Shaping a minibinder for a bacterial lipoprotein carrier

The starting design is a 63-residue minibinder that rests three helices against the outer-membrane lipoprotein carrier protein of Gammaproteobacteria.

Target sequence: MIKFAGLLVLCLSSLSIAHPNNQFNQFFNGFDSLSANFEQSVYDDNSNLIASNQGEIQFKRPQQLIWHTQIPNDQILLLNNNELWLIDNELEQASLQHIAELKQTPLYWLLNRPNQLVKTPQYAYSENQIDWYTTGQVNQLRFGFQNDTLKGLSLTNELGQIIHIDFSEAIINPNLSTDIFTLDLGPDFDVIR

Starting design: MDESFRFFRRFFERFFEKRKRKKKKGGNLTDPKDYFYPYFIFYYLFFGDSDDFYYYFKYQLKK

Here is the predicted structure of the unmutated complex.
């Protein structure tokens, strides 16, 4: 009789603990490659839309990323072989930064699976069926999930501007050729060091 | 000054140099806000929060 009552209490405690709120870990552990479309919106401190851009991202573990803004301007952020390239195809200019460590940046969790991390973003609140995850620090990137899928990013900067990314058409584990992450600059590119 | 901010600043200063030459020749000019805002999320994603970048950008837009 005591064993039955103790088991019932433990079952109730397990239900309280075991809930599916860790969508961050589920999503970022669930792929080796990722492709999606994005739209970025920037709002001022009065909630006026002041800038918009759109494009696509492609990511392949380990540490291969293309963030390609296509509208209004053709701008590429390319990460490969610990090299970060900023590329502006309209101005034909590019810059290289060597990236030794990303541990305290939001990209760390894209590039490294959460089970390799000390701290990960935690569930904070829900709004319009989006579950928002954050580290709780001021001006930190927030990760928005719906149905275990990353739907958006949000950041409030020190100027009170809100930078919001909406993802769409996400493809989990697409077959991405390594060749797409290869730098291909024209001969007349202005390379800034 | 942060080496990452200096790296970004050099990239954007090249844009302003080209824009200045184009203005002297009477060409059409790219609005700086349309050029800079796409890089806001990039800067944060790779380098974290930095006041220097946002205040540099704000200063450049006032000119």
């Amino acid at each position: 009789m005591i064993k039955f009552a103790g088991l019932l209490v433990l079952c109730l405690s397990s239900l309280s603990i075991a809930h599916p709120n860790n969508q961050f870990n589920q999503f970022f552990n669930g792929f080796d490659s990722l492709s999606a479309n994005f739209e970025q919106s920037v709002y001022d401190d009065n909630s006026n839309l002041i800038a918009s851009n759109q494009g696509e991202i492609q990511f392949k573990r380990p540490q291969q990323l293309i963030w390609h803004t296509q509208i209004p301007n053709d701008q590429i952020l390319l990460l490969n072989n610990n090299e970060l390239w900023l590329i502006d195809n309209e101005l034909e200019q590019a810059s290289l930064q060597h990236i030794a460590e990303l541990k305290q940046t939001p990209l760390y969790w894209l590039l490294n699976r959460p089970n390799q991390l000390v701290k990960t973003p935690q569930y904070a609140y829900s709004e319009n069926q989006i579950d928002w995850y954050t580290t709780g620090q001021v001006n930190q990137l927030r990760f928005g999930f719906q149905n275990d899928t990353l739907k958006g990013l949000s950041l409030t900067n020190e100027l009170g501007q809100i930078i919001h990314i909406d993802f769409s058409e996400a493809i989990i584990n697409p077959n991405l050729s390594t060749d797409i992450f290869t730098l291909d600059l024209g001969p007349d590119f202005d390379v800034i060091r | 000054m942060d080496e990452s901010f200096r790296f970004f600043r050099r990239f954007f200063e090249r844009f302003f140099e080209k824009r200045k030459r184009k203005k002297k020749k009477g060409g059409n000019l790219t609005d700086p806000k349309d050029y800079f805002y796409p890089y806001f999320i990039f800067y944060y994603l790779f380098f974290g929060d930095s006041d220097d970048f946002y205040y540099y950008f704000k200063y450049q837009l006032k000119k």

Helix 1 lies along the target's strands near L86 and Q93. Helix 2 sets hydrophobic side chains against target W67, L77 and L107, and helix 3 touches target L159. Nothing here is measured in a lab: both structures and outcomes come from a prediction model. Every change is to the binder, and each variant is compared with the working design, the best so far.

1. What does Y44L do in helix 2? Predicted affinity is about the same. Leucine gives up the tyrosine's hydrogen bonds to target N139, Q140 and L141 but still packs against L141 and L155, so those bonds seem dispensable. The change is not kept.

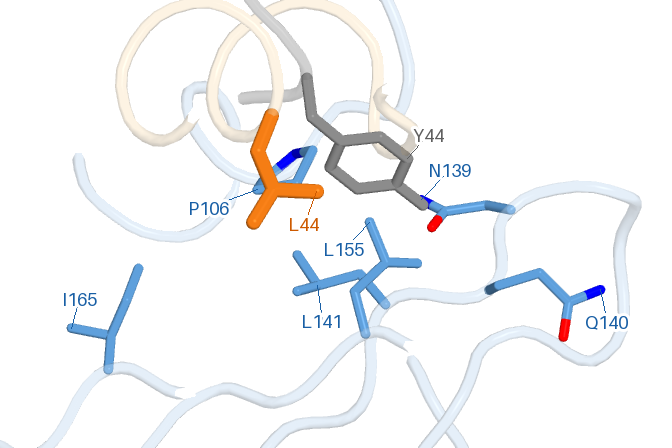
Y44L near target P106, N139, Q140, L141 and L155, with the old side chain gray, the new one orange and target residues blue. The close-ups each come from a single predicted structure, whose polar contacts are dashed; the text goes by what most predictions agree on, which may be fewer bonds.

2. How do F40M, F46W and D49W fare together? By the model, binding is about as likely as before. M40 loses the packing on target I163, while W46 reaches further, to target L79, I99 and L111, and W49 meets target N157 and E158. Gains and losses may cancel, and none of these changes is kept.

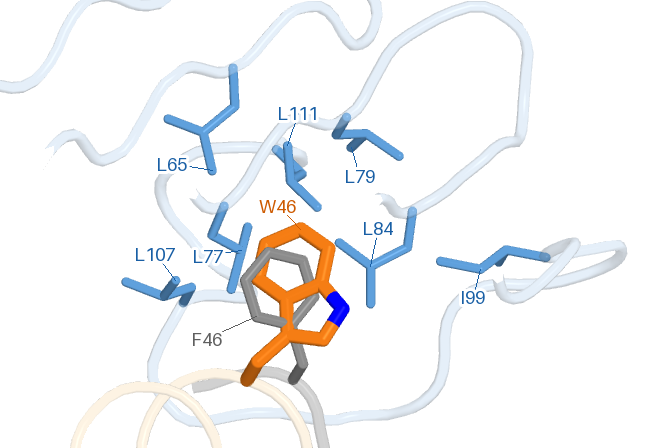
F46W among target L77, L79, L84, I99, L107 and L111.

3. D51S removes a negative charge from helix 3; does it matter? Predicted affinity hardly moves. The aspartate sits near the like charge of target E158, which serine only grazes. That repulsion apparently costs little, and D51 stays.

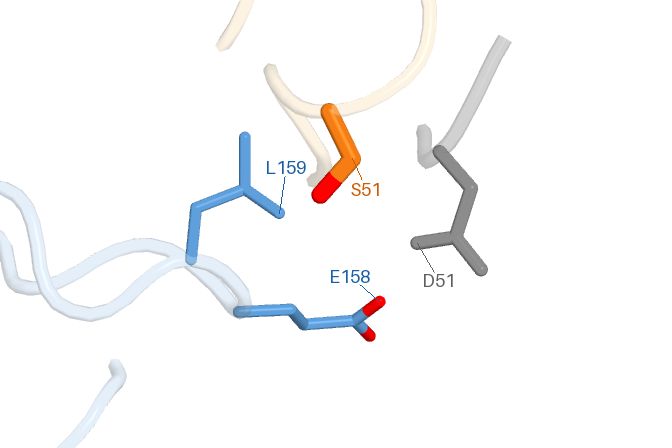
D51S beside target E158 and L159.

4. What if Y44L comes with F47S and Y54R? The variant is far less likely to bind, by the model, and is dropped. No reliable pose emerges, so the new contacts are unknown. Binder F47 had packed on target L84 and Q97, and Y54 on target N157 and L159. Since Y44L alone is tolerated, suspicion falls on the other changes or on the combination.

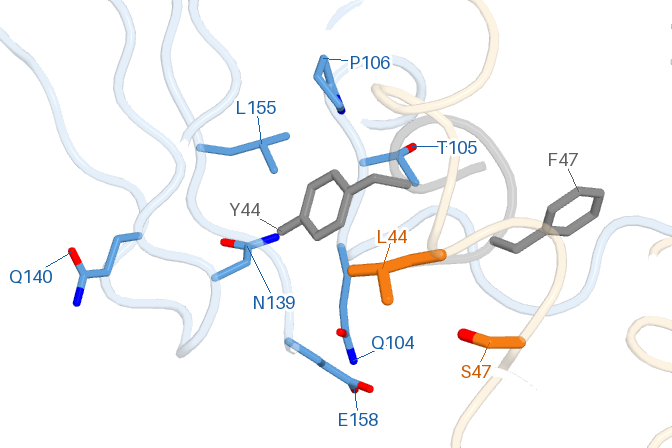
Y44L and F47S, with target T105, P106, N139, L155 and E158.

5. And D51E, which lengthens the acidic side chain? Predicted affinity is essentially unchanged. Glutamate leaves the same charge next to target E158, and the working design stands.

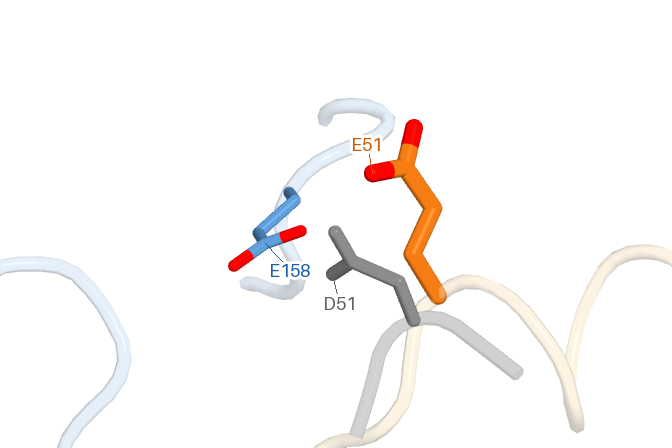
D51E next to target E158.

6. What comes of F8V, F42I and F46L, all smaller hydrophobic residues? The model finds binding about equally likely. V8 lets go of target L86, but I42 still meets target W67 and L77, and L46 keeps target L77, L84 and L107. The core packing largely survives, and the set is not adopted.

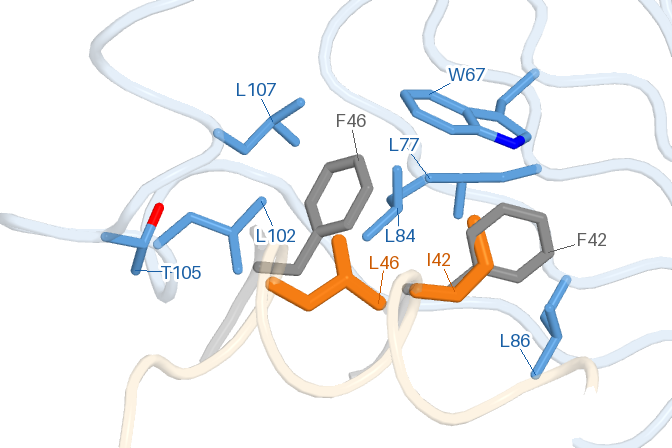
F46L and F42I against target W67, L77, L84 and L107.

7. How about F15L in helix 1, with Y39F and F42W in helix 2? Predicted affinity is much higher. L15 extends its packing from target L91 to D88 and Q93, and its backbone hydrogen-bonds to Q93. F39 adds target L86 to Q75. W42 retains target W67 and L77 while spreading onto Q75, I76 and L86. Fuller coverage of these strands is a plausible cause, though no single change can be credited. All three enter the working design.

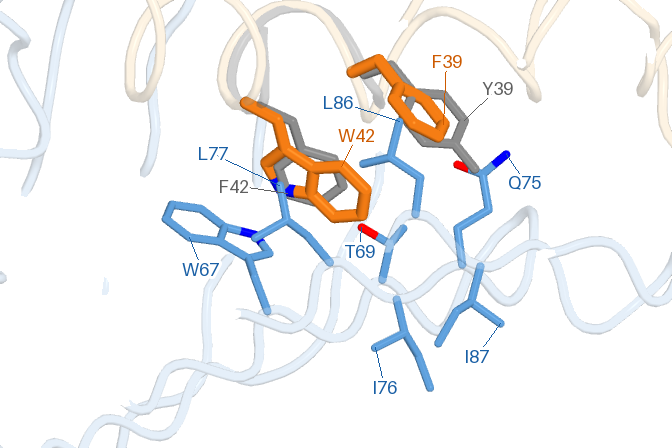
F42W and Y39F with target W67, Q75, I76, L77 and L86.

8. What happens when I41V trims one carbon from helix 2? By the model, the binder is more likely to bind. Valine keeps target Q40 and I163 and loses I165, while binder R14 regains a salt bridge to target D190. The smaller residue may let the helix seat more comfortably, but the contacts do not establish that. V41 is carried forward.

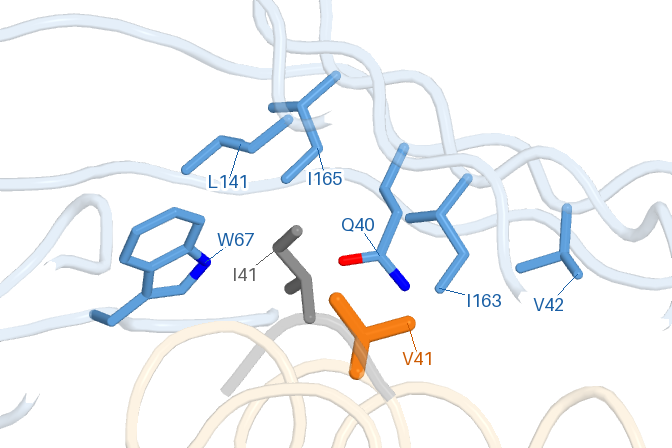
I41V near target Q40, I163 and I165.

9. What does F46I do in this setting? Predicted affinity is lower. Isoleucine keeps target L84 and gains a backbone hydrogen bond to T105, but loses L107. Branching next to the backbone may be an awkward shape for this pocket, so F46 remains.

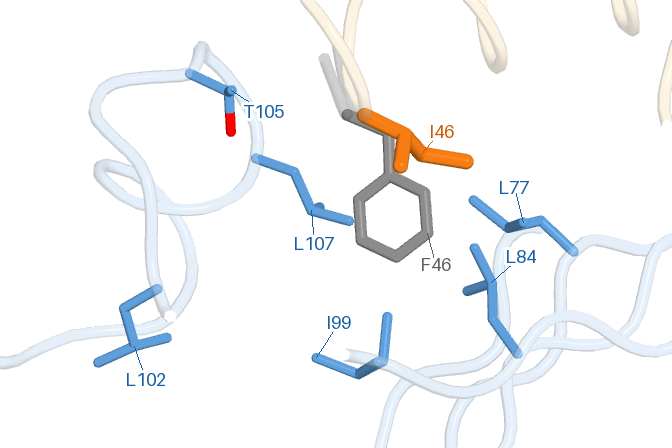
F46I with target L84, T105 and L107.

10. How does T30D fare in the loop before helix 2? The model makes binding less likely, and the change is dropped. Aspartate hydrogen-bonds to target N73 just as threonine does, so the contacts leave the decline unexplained.

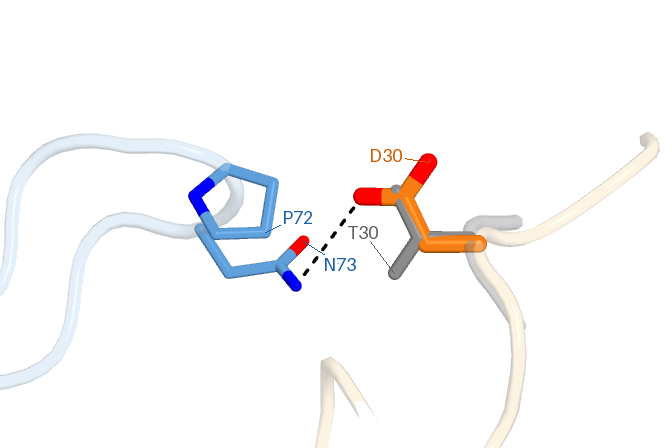
T30D beside target P72 and N73.

11. What about K18Y in helix 1? This variant has lower predicted affinity. Lysine hydrogen-bonds to the backbone of target L91 and E92, whereas tyrosine bonds to E90 instead. Binder R14 also loses its salt bridge, and F11 and L15 their backbone bonds to target Q93. The ring seems to unsettle the helix's footing, and K18 stays.

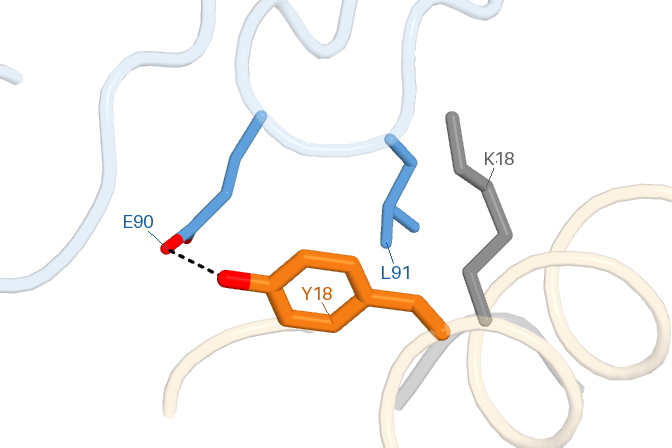
K18Y near target E90 and L91, with the old binder laid onto the new pose.

12. Suppose T30D is combined with F8W and D49P? Binding is less likely, by the model. W8 keeps target L86 and adds a hydrogen bond to Q97, but D30 only brushes target P72 and N73, and P49 has no lasting contact. T30D is unfavorable alone and might account for the result. The set is discarded.

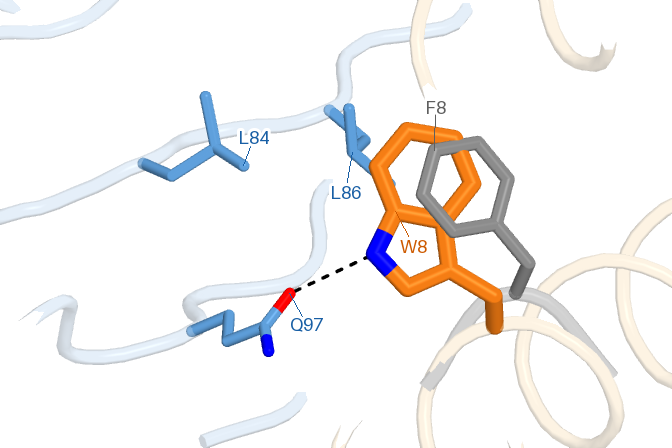
F8W with target L84, L86 and Q97.

13. What do T30Q, P38T and D49L bring? Predicted affinity comes out lower, and none is kept. Q30 packs on target P72 and N73 without the former hydrogen bond, and L49 meets target N139. T38 trades proline's packing on target N53, T69 and Q75 for a hydrogen bond to Q75, while binder Y35 loses its bonds to target Q75 and D88. The start of helix 2 may be disturbed, though the changes cannot be separated.

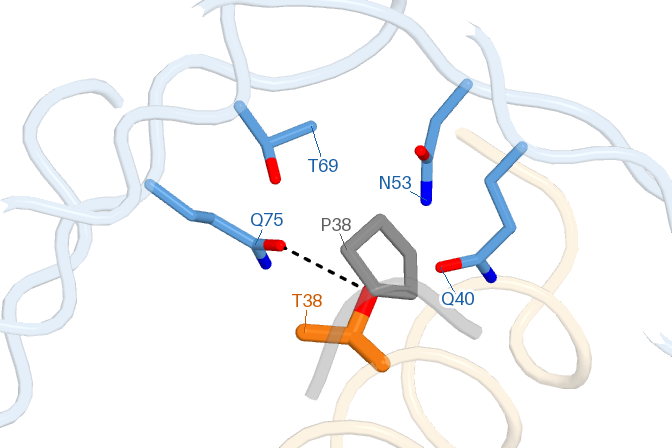
P38T among target N53, T69 and Q75.

14. What does F46L do on its own? Predicted affinity is higher. Leucine holds target L84 and L107, adds L77 and makes a backbone hydrogen bond to T105. Isoleucine makes that bond too, so leucine's fit among the target's leucines is the likelier explanation. Its neutral showing in variant 6 came with other changes and an earlier design. L46 joins the working design.

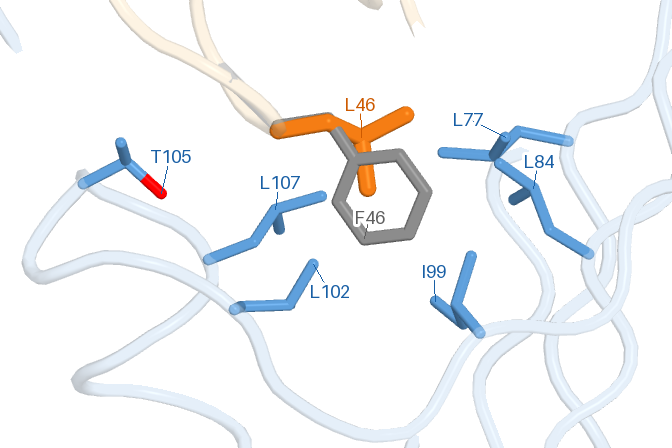
F46L among target L77, L84, T105 and L107.

15. What follows from F7H, R14T and L46N? By the model, this variant is much less likely to bind. H7 keeps target Q97 and meets H98, but abandons L84, L86, S95 and L96. T14 loses the salt bridge to target D190, and N46 scarcely reaches the leucine pocket. Polar side chains probably suit these greasy patches poorly, though each change's share is unknown. All are rejected.

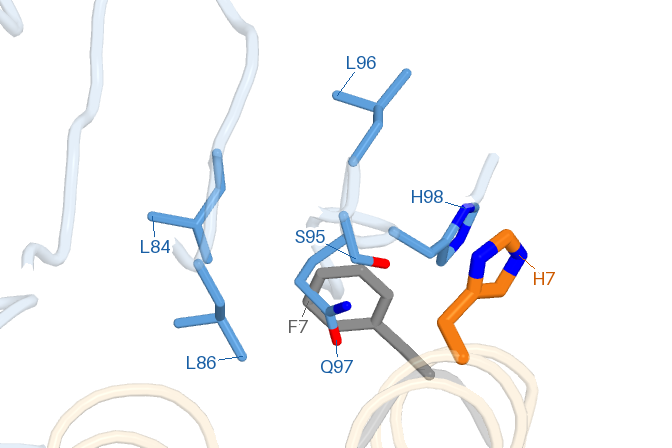
F7H with target L84, L86, S95, L96, Q97 and H98.

16. How do Y35I, F40V and Y55E turn out? Together they give lower predicted affinity and are set aside. I35 retains a backbone bond to target Q75 but loses the tyrosine's contacts with N73, D88, E90 and L91. E55 leaves target L159, while position 40 makes little contact either way. The lost tyrosine packing is a reasonable suspect.

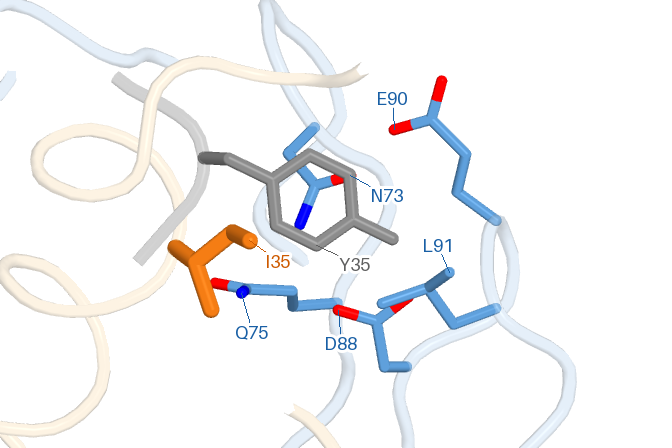
Y35I near target N73, Q75, D88, E90 and L91.

17. What if D51K reverses the charge in helix 3? Predicted affinity is far lower, so D51 remains. Lysine packs on target E158 and forms a backbone hydrogen bond with it, but no salt bridge appears, and binder Y35 loses packing on target D88 and E90. These shifts do not clearly explain so large a drop.

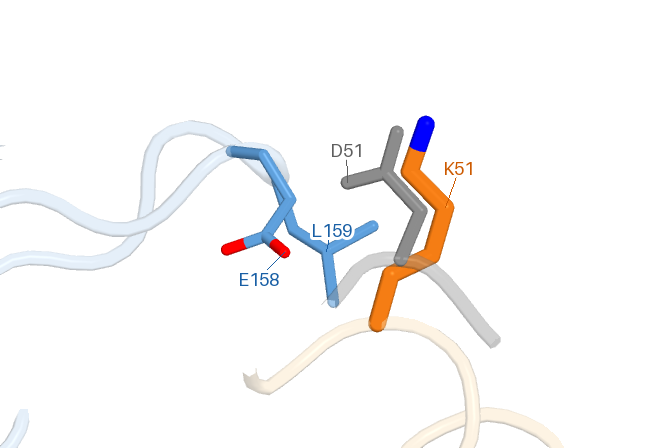
D51K beside target E158 and L159.

18. What does P38N do near the start of helix 2? The variant is less likely to bind, by the model, and is not kept. Asparagine replaces packing on target N53 and T69 with hydrogen bonds to N53, T69 and Q75, while binder D34 loses its bond to the backbone of target S52. As with P38T, polar contacts seem a poor substitute for proline's rigid ring.

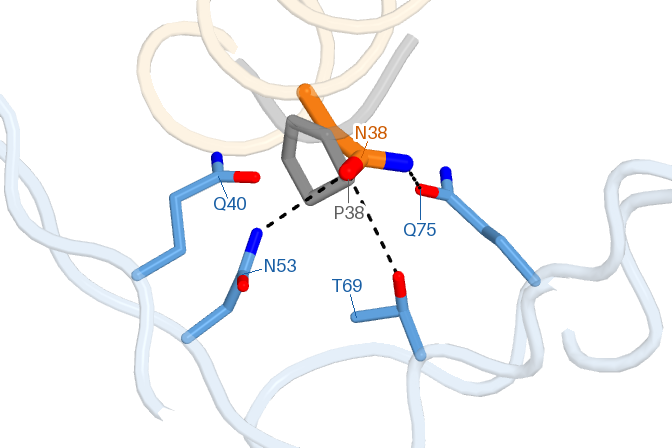
P38N among target N53, T69 and Q75.

The best design overall is variant 14, which carries F15L, Y39F, I41V, F42W and F46L. Its predicted affinity is much higher than the starting design's, and its interface is modelled with confidence.

Final design: MDESFRFFRRFFERLFEKRKRKKKKGGNLTDPKDYFYPFFVWYYLLFGDSDDFYYYFKYQLKK

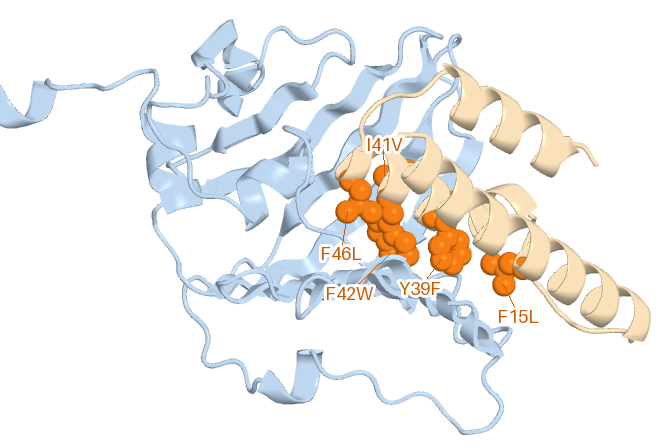
The final complex, with the target pale blue, the binder pale orange and the side chains that differ from the start as orange spheres.

For this target, the predictions favor a well-fitted hydrophobic helix 2: small V41 against target Q40 and I163, broad W42 across target W67 and L77, and L45 and L46 around target L107. W42 is supported only as a group with L15 and F39. Binder Y35 and P38 hold the start of that helix, and T30 bonds to target N73. In helix 1, the predictions favor hydrophobic F7, F11 and L15 along the target's strands, with R14 near target D190 and K18 near the backbone of target L91 and E92. The rings of Y54 and Y55 cover target L159.

They argue against isoleucine at binder position 46, aspartate at 30, tyrosine at 18 and polar replacements for P38. Polar residues at 7, 46, 47, 54 and 55 also look risky, though they appear only in combinations. Position 51 tolerates serine or an acid, but lysine is strongly disfavored despite the opposite charge of target E158.